Student: Which surface of the target, an SCP2 domain-containing protein, does this minibinder cover?

Target: MATIEECRAALEKLSDNMQHAEGDVRTAAALDRSVSCHITDLDVTFAGRLQGGRIHVHDTIQGPPSEKAQIRLAMTGDDLVALVGGELHFAKAWGSGRVKLHAGVRDLLVLRKLL

Starting binder: QNSVSESEQRKKSQIIILLLIIASMMYEIEEEIRRLRRRGGEEDEEEIEILEREYRELEEAFERILRQQ

Backbone model:
Amino acid sequence: MATIEECRAALEKLSDNMQHAEGDVRTAAALDRSVSCHITDLDVTFAGRLQGGRIHVHDTIQGPPSEKAQIRLAMTGDDLVALVGGELHFAKAWGSGRVKLHAGVRDLLVLRKLL
Amino acid sequence: QNSVSESEQRKKSQIIILLLIIASMMYEIEEEIRRLRRRGGEEDEEEIEILEREYRELEEAFERILRQQ
């Protein structure tokens, strides 16, 4: 079971991984988006921003997210660590409901079923 | 023992971020379309069509990236 500090380190690694981005990823990562990641087994939310090609965590909140971020994720701490480590495939985890992406887009649910 | 290389980790992380950004843009477009439809103005019909086209383009990109994994 990952600790809060292990989850924070995973988010820092994810941020570091973006700094070598090219093409569409570099363009997308330059956008300014609010983000939240609810760690369901610890019941802790990391809230921050994707900005300037980095992820900046500005709050650690007990419980679920208090505001609606533009990007809203939920998963276990172990799954966060596995995703960033490349051991868990995002599309498979999202398609199976293991990782939740709450964007409110109904067509994403249709795409998930095609996986 | 066996671990995913740092290069592979970077590539997978970047794909995750790209998918998250696209999804967030689709959500914002969908919310804006809903707002404009509740308002119901003739000028809003043209804007809704533009937004629906943008949504479809993002949806196609999202699907394409998922297939490449």

Tutor: It covers a largely hydrophobic patch formed by helices, strands and loops. The binder's first helix runs past the target's Leu14, Met18, Leu50, Ile71 and Phe90, with Asn17 and Arg33 as polar partners. Its second helix meets the target's Trp94, Leu108 and Leu111. All structures and changes in binding discussed here are computed, not measured. Each variant is compared with the baseline, the best design so far.

Student: After L18W+A23V, does the binder attach better than before?

Tutor: No, it is predicted to attach far less well. In the baseline's first helix, Leu18 rests on the target's Asp24 and Val25, while Ala23 grazes its Leu101, Ala103 and Leu108. The variant has no reliable docked position. Both replacements add bulk, so crowding is plausible at either site.

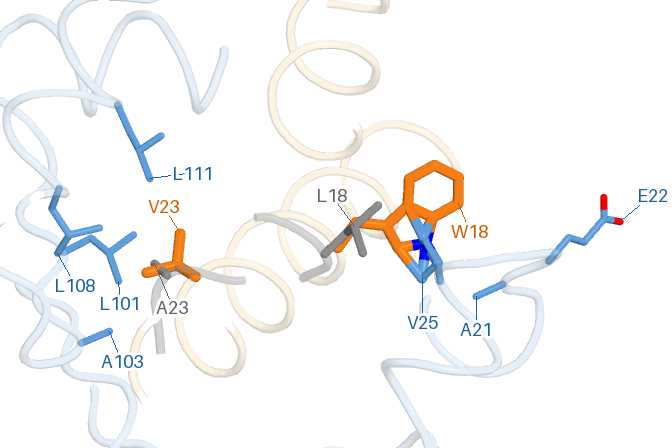
L18W+A23V near the target's Val25, Leu101 and Leu108, with old side chains gray, new ones orange and target residues blue. These views use one predicted model apiece and draw its polar contacts as dashes; a bond that most other predictions lack is treated as absent in the text.

Student: Is M25E+E30F a downgrade from the baseline?

Tutor: No, the prediction is essentially a lateral move. The binder's Met25 only brushes the target's Leu31 and Arg33, and glutamate there just brushes Arg33. Binder Glu30 skims the target's Gly104 to Arg106, while phenylalanine finds no lasting partner. There seems little to lose at either position.

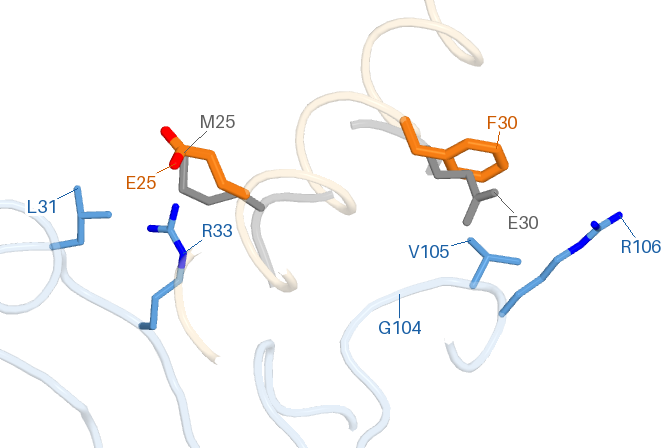
M25E+E30F beside the target's Leu31, Arg33 and Arg106.

Student: Would Q14I+E59F+Q69R disrupt binding?

Tutor: Yes, severe disruption is predicted, and the binder's placement becomes uncertain. Its Gln14 normally hydrogen-bonds to the backbone of the target's Asn17, which an isoleucine side chain cannot do. Binder Glu59 lies near the like-charged target Asp107, and Gln69 hardly engages. The Gln14 bond is a suspect, but three replacements share the blame.

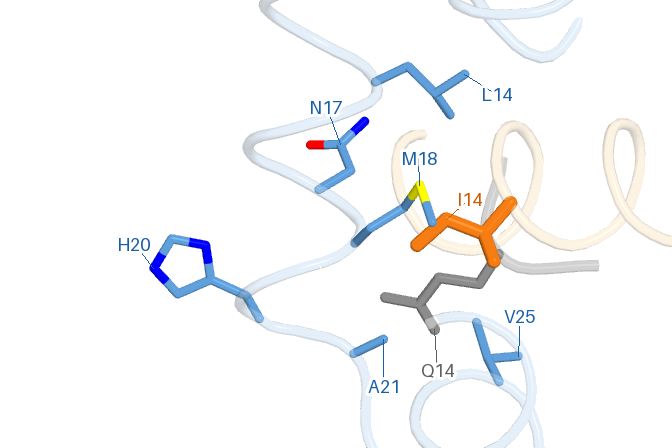
Q14I among the target's Asn17, Ala21 and Val25.

Student: Does I17D favour or disfavour binding?

Tutor: It strongly disfavours predicted binding. Ile17, in the binder's first helix, nestles against the target's Leu14 and Met18; with aspartate, no dependable complex emerges. Burying a charge among these greasy side chains probably costs water interactions that nothing repays.

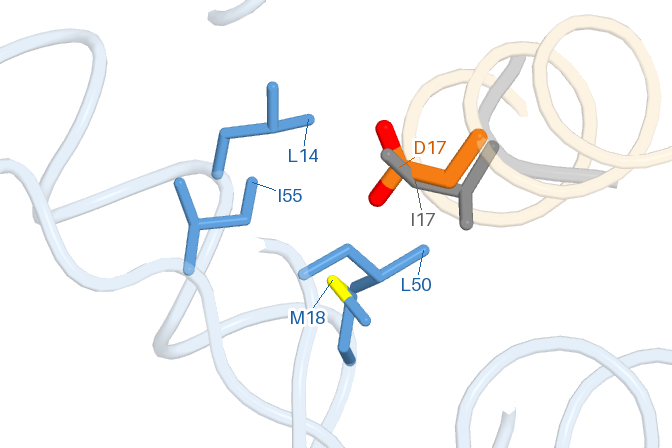
I17D laid onto the earlier design's pose, near the target's Leu14, Met18, Leu50 and Ile55.

Student: True or false: Q69I binds less tightly than the baseline.

Tutor: False; computed binding is roughly equal. Gln69, at the binder's tail, only grazes the target's Ala91. Isoleucine leans on the target's Phe90 and uses its own backbone to hydrogen-bond to His89. However, the binder's Leu20 leaves Phe90, so gains and losses may cancel.

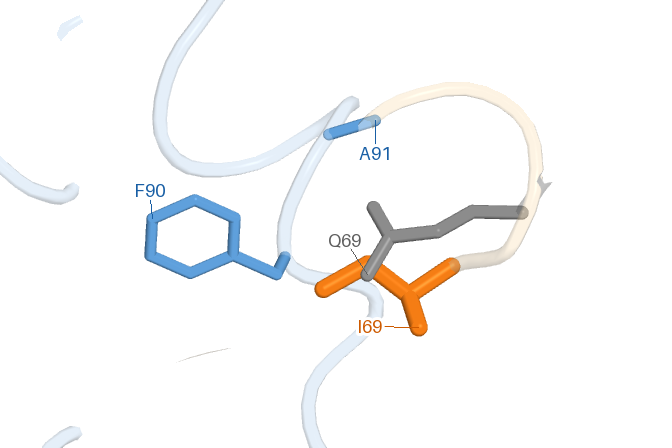
Q69I beside the target's Phe90 and Ala91.

Student: Should I worry that I17Y might wreck binding?

Tutor: No, it is expected to enhance binding, and it becomes the baseline. Where isoleucine touched the target's Leu14 and Met18, tyrosine keeps Met18, reaches Leu50, Gly53 and Ile55, and hydrogen-bonds to the backbone of Gln51. The pocket seems to suit a hydrophobic ring with a polar tip. This apparently outweighs the binder's Tyr55 losing its hydrogen bond to the target's Asp107.

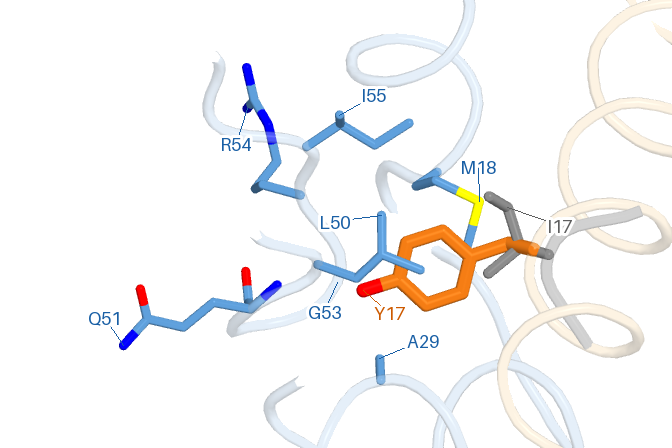
I17Y among the target's Met18, Leu50, Gln51 and Ile55.

Student: Does R10M+I21M+Q69N make the binder attach better?

Tutor: No, modelled attachment is much weaker. Binder position 10 still touches the target's Asn17, and position 21 its Ala28, Leu31, Arg33 and Leu50. Binder Asn69 adds a backbone hydrogen bond to the target's His89, while Tyr17 slips off the target's Ile55. Such modest shifts do not explain the drop.

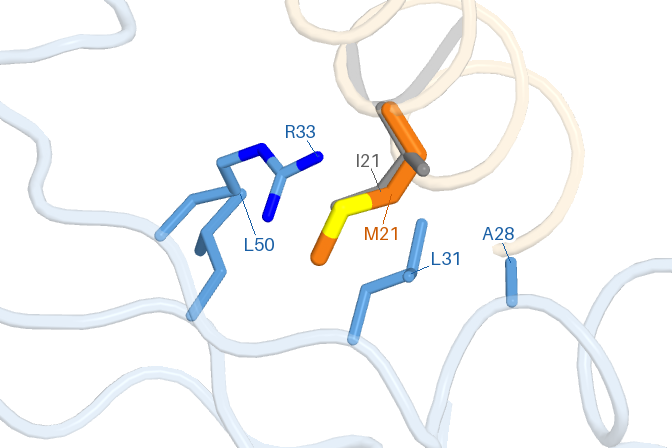
I21M against the target's Ala28, Leu31, Arg33 and Leu50.

Student: Should Q14M+A23I count as a downgrade?

Tutor: Yes, a large predicted downgrade, with no trustworthy binding arrangement. Methionine cannot reproduce the binder's Gln14 hydrogen bond to the target's Asn17 backbone, and isoleucine may crowd the space between binder Ala23 and target Leu101. Both positions have featured in earlier losses, but neither is tested alone.

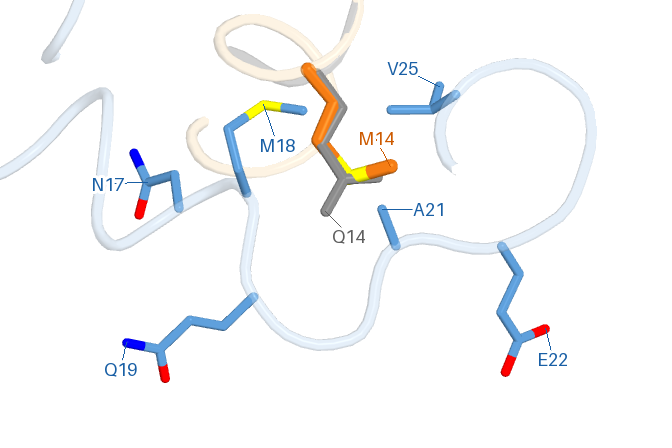
Q14M laid onto the earlier design's pose, near the target's Asn17, Met18 and Val25.

Student: Does Y55F disrupt binding?

Tutor: No, binding looks undisturbed in the prediction. Tyr55, on the binder's second helix, has no stable target contact in this baseline, and neither does phenylalanine. The hydroxyl appears dispensable.

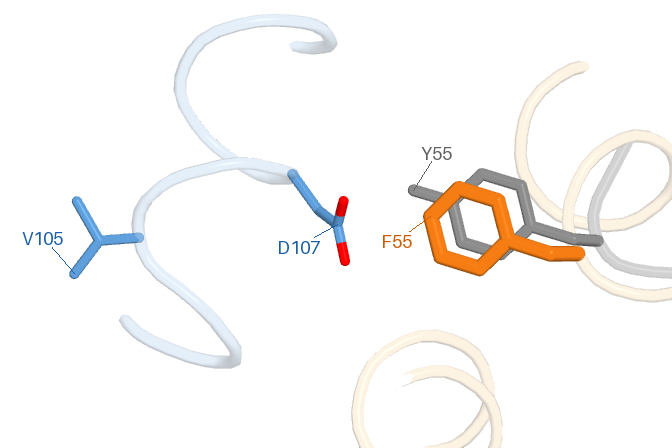
Y55F near the target's Val105 and Asp107.

Student: Is E28D favourable or unfavourable for binding?

Tutor: It is predicted to be neither. The binder's Glu28 forms a salt bridge with the target's Arg33 and a hydrogen bond with its Gln70. The shorter aspartate keeps only the salt bridge, suggesting that the Gln70 bond adds little.

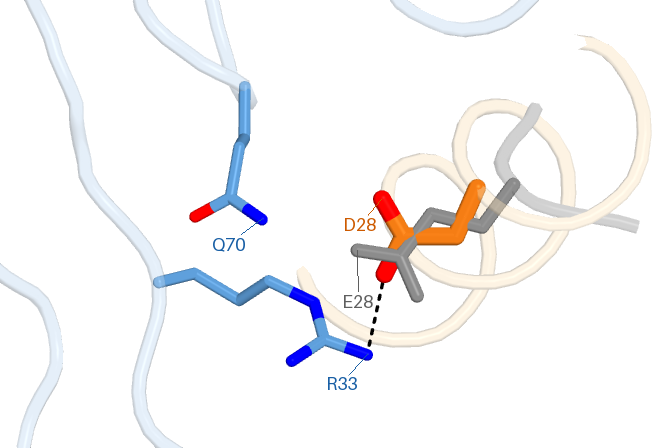
E28D beside the target's Arg33 and Gln70.

Student: True or false: L18I+L19Y binds less tightly than the baseline.

Tutor: True, it is modelled as binding less tightly. Binder position 18 keeps the target's Asp24 and Val25, and position 19 adds the target's Ala91 to its Phe90 contact. Meanwhile the binder's Ser24, Glu59 and Leu66 lose their packing against the target's Arg33, Leu111 and Ala91, respectively. The larger ring may nudge the helices out of place, though isoleucine could contribute.

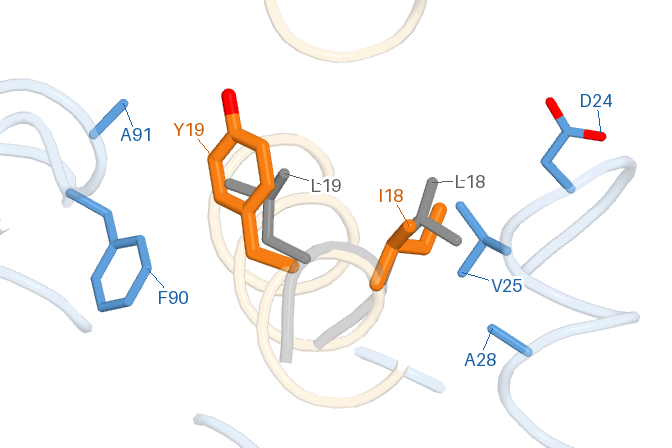
L18I+L19Y near the target's Asp24, Val25, Phe90 and Ala91.

Student: I'm worried V4I+Y17W+Y55M might wreck binding. Should I be?

Tutor: Yes, binding is predicted to worsen greatly. Binder position 4 still touches the target's Gly86, and position 55 remains unengaged. Tryptophan occupies the tyrosine's pocket and adds the target's Arg54, but lacks the hydrogen bond to the Gln51 backbone. That is the likeliest cause, although the replacements come together.

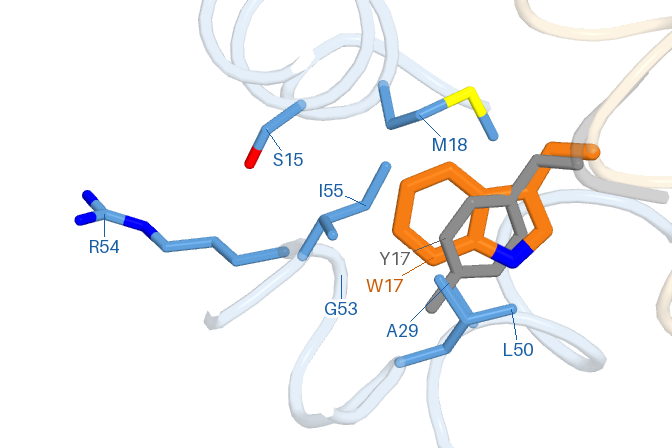
Y17W among the target's Met18, Leu50, Arg54 and Ile55.

Student: With R10I+K12Q, does the binder attach better?

Tutor: Yes, computed attachment improves, making this the baseline. Binder Ile10 lies against the target's Asn17, as arginine did. Binder Lys12 hydrogen-bonded to the target's Gly86 backbone; glutamine bonds to the Leu88 backbone instead and touches both Gly86 and His89. The amide may fit this loop better, but either replacement could be responsible.

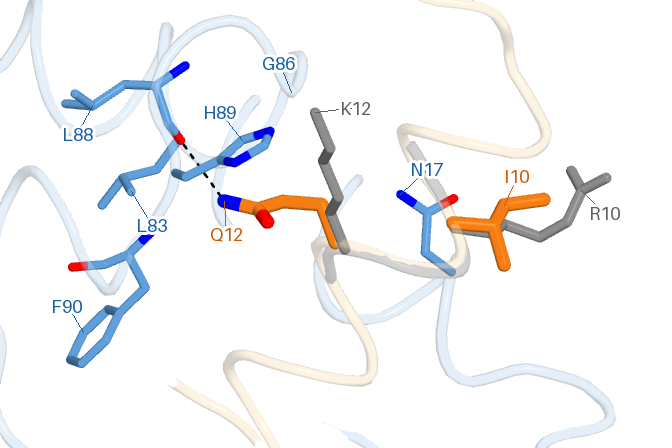
R10I+K12Q near the target's Asn17, Gly86, Leu88 and His89.

Student: Is I21L+Y27K+E30M a downgrade?

Tutor: Yes, a steep one by prediction. Binder Leu21 retains isoleucine's four target partners, Lys27 stays against the target's Ala103 and Gly104, and Met30 gives up only a faint contact. The binder's Gln69 leaves the target's Ala91. These contacts leave the size of the loss unexplained, though position 21 may be sensitive to shape.

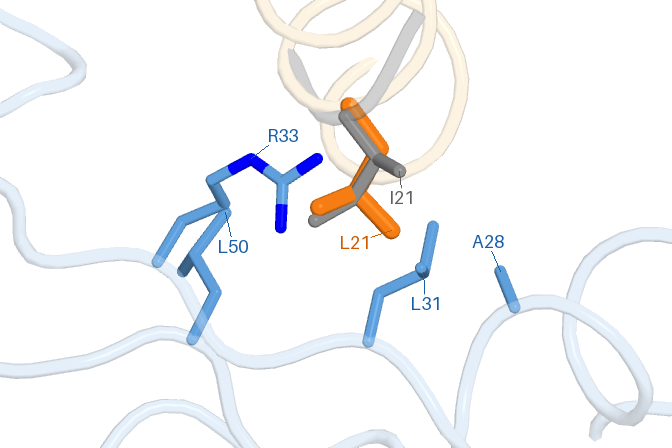
I21L against the target's Ala28, Leu31, Arg33 and Leu50.

Student: Would Y17F disrupt binding?

Tutor: Yes, predicted binding is badly disrupted. In this baseline, the binder's Tyr17 hydrogen-bonds to the backbone of the target's Gln51 and Arg54. Phenylalanine loses both bonds and shifts from the target's Gly53 and Ile55 toward Ala29, while binder Ile21 loses the target's Arg33 and Leu50. Only a hydroxyl is removed, so that group probably anchors the ring and steadies nearby packing.

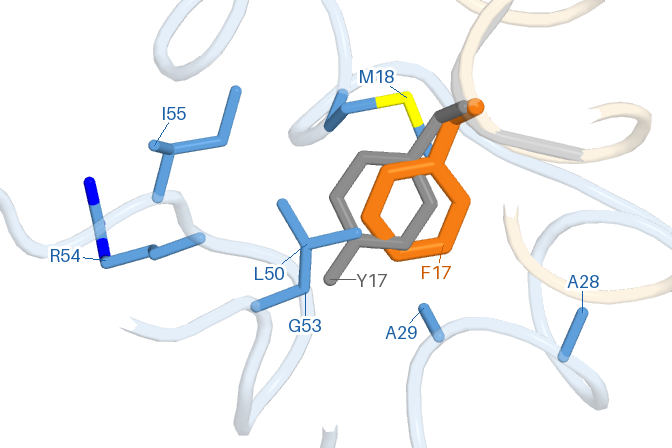
Y17F among the target's Met18, Ala29, Leu50 and Arg54.

Student: Does V4F+Q12M favour or disfavour binding?

Tutor: It is expected to disfavour binding. Val4, in the binder's opening loop, touches the target's Gly86 and Glu87, whereas phenylalanine holds on to neither. Binder Met12 keeps the target's Gly86 and His89 but cannot make glutamine's hydrogen bond to the Leu88 backbone. Either loss could loosen the hold on this loop.

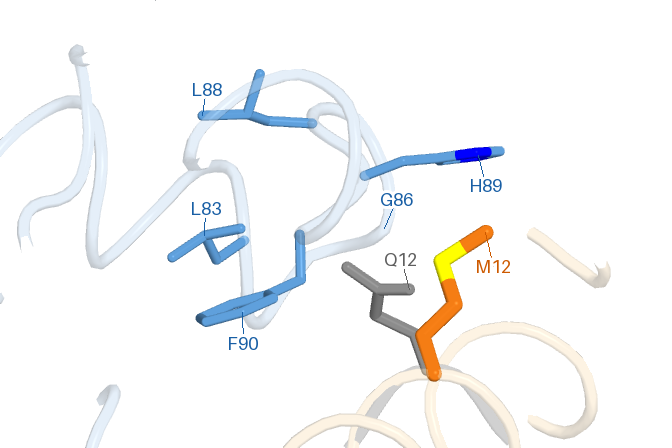
Q12M beside the target's Gly86, Leu88 and His89.

Student: True or false: S13I+Q14N binds less tightly than the baseline.

Tutor: True, far less tightly in the prediction, which yields no convincing placement. The binder's Ser13 and Gln14 both hydrogen-bond to the target's Asn17. Isoleucine replaces a small hydroxyl with hydrophobic bulk, and asparagine may be too short to reach the backbone, so both bonds are at risk.

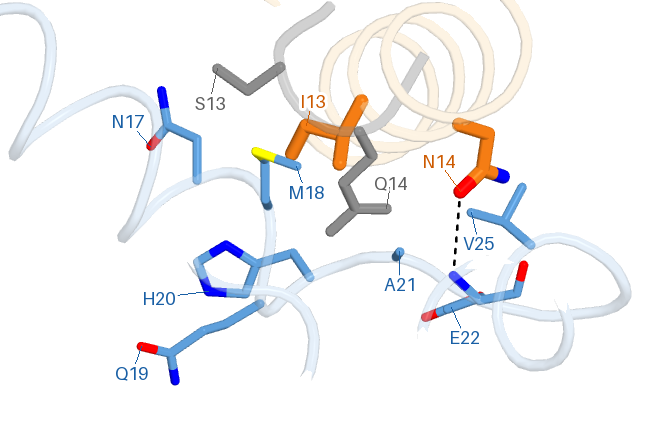
S13I+Q14N near the target's Asn17, Met18 and Ala21.

Student: Should I fear that I21Q+R34F+Q69Y wrecks binding?

Tutor: Yes, a large decline is predicted. Binder Gln21 gains a hydrogen bond to the target's Leu31 backbone but loses Arg33 and brings a polar group into a mostly hydrophobic spot. Binder position 34 stays out of contact. At the tail, Tyr69 touches the target's His89 but loses glutamine's hydrogen bonds to His89, Phe90 and Ala91. Both sites could contribute.

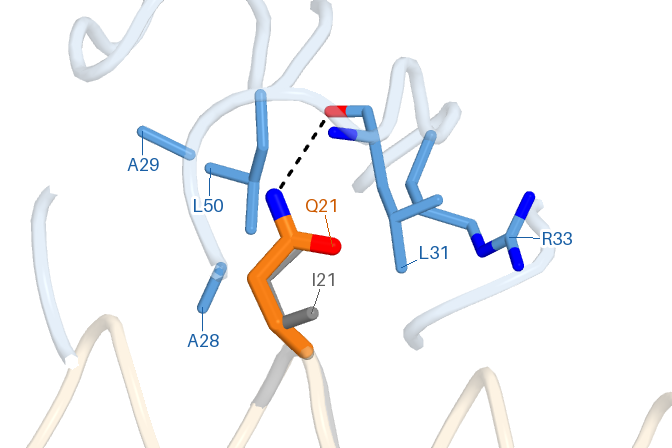
I21Q among the target's Ala28, Leu31, Arg33 and Leu50.

Student: After Y27A+I29V+Y55F, does the binder attach better?

Tutor: Yes, it is predicted to attach better and becomes the baseline. Binder Ala27 keeps the target's Gly104 but releases Ala103, position 29 stays off the target, and Phe55 now meets the target's Val105. Binder Tyr17 also gains a hydrogen bond to the target's Gly53 backbone. Y55F alone was neutral earlier, so removing the ring at 27 may let this end settle differently, but the credit cannot be divided.

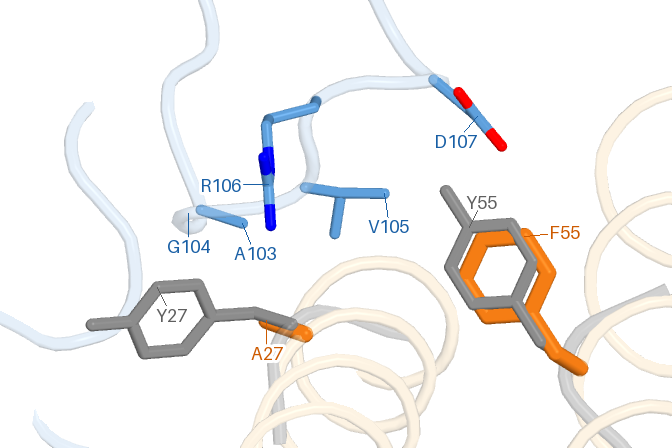
Y27A+Y55F near the target's Ala103, Gly104 and Val105.

Student: Which design is best overall?

Tutor: That one, carrying R10I+K12Q+I17Y+Y27A+I29V+Y55F. It is predicted to bind far better than the starting binder, with a confidently modelled interface.

Final binder: QNSVSESEQIKQSQIIYLLLIIASMMAEVEEEIRRLRRRGGEEDEEEIEILEREFRELEEAFERILRQQ

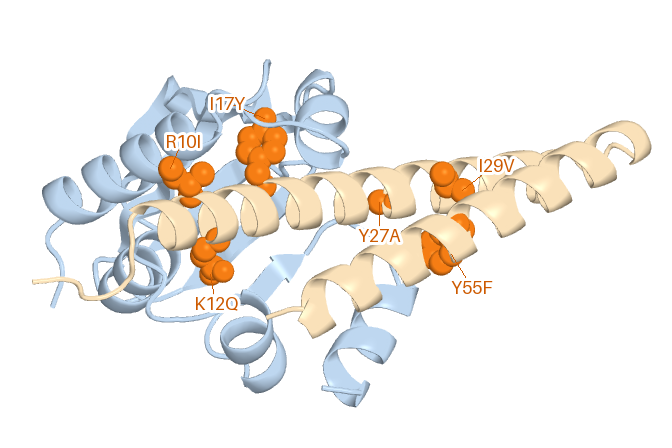
The final complex, with the target pale blue, the binder pale orange and side chains that differ from the start as orange spheres.

Student: What does this target want from a binder?

Tutor: The predictions most clearly favour tyrosine at binder position 17, with its ring against the target's Met18, Leu50 and Ile55 and its hydroxyl within reach of the backbone around Gln51. Aspartate and phenylalanine there fare badly, as does a variant containing tryptophan.

Evidence from combined replacements is less certain, but favours polar binder residues where the target offers hydrogen bonds: Gln12 for the Leu88 backbone, and Ser13 and Gln14 for Asn17. It also favours keeping the binder's Leu18, Leu19 and Ile21 as hydrophobic packing. Binder Ile16, Leu20, Phe62 and Leu66 add to that surface, though none is varied. Either acid works at binder position 28, opposite the target's Arg33, and small Ala27 with Phe55 appears to suit the target's Gly104–Val105 loop.

The predictions argue against burying charge at binder position 17 and, more tentatively, against enlarging its Ala23, replacing its Gln14 or reshaping its Ile21.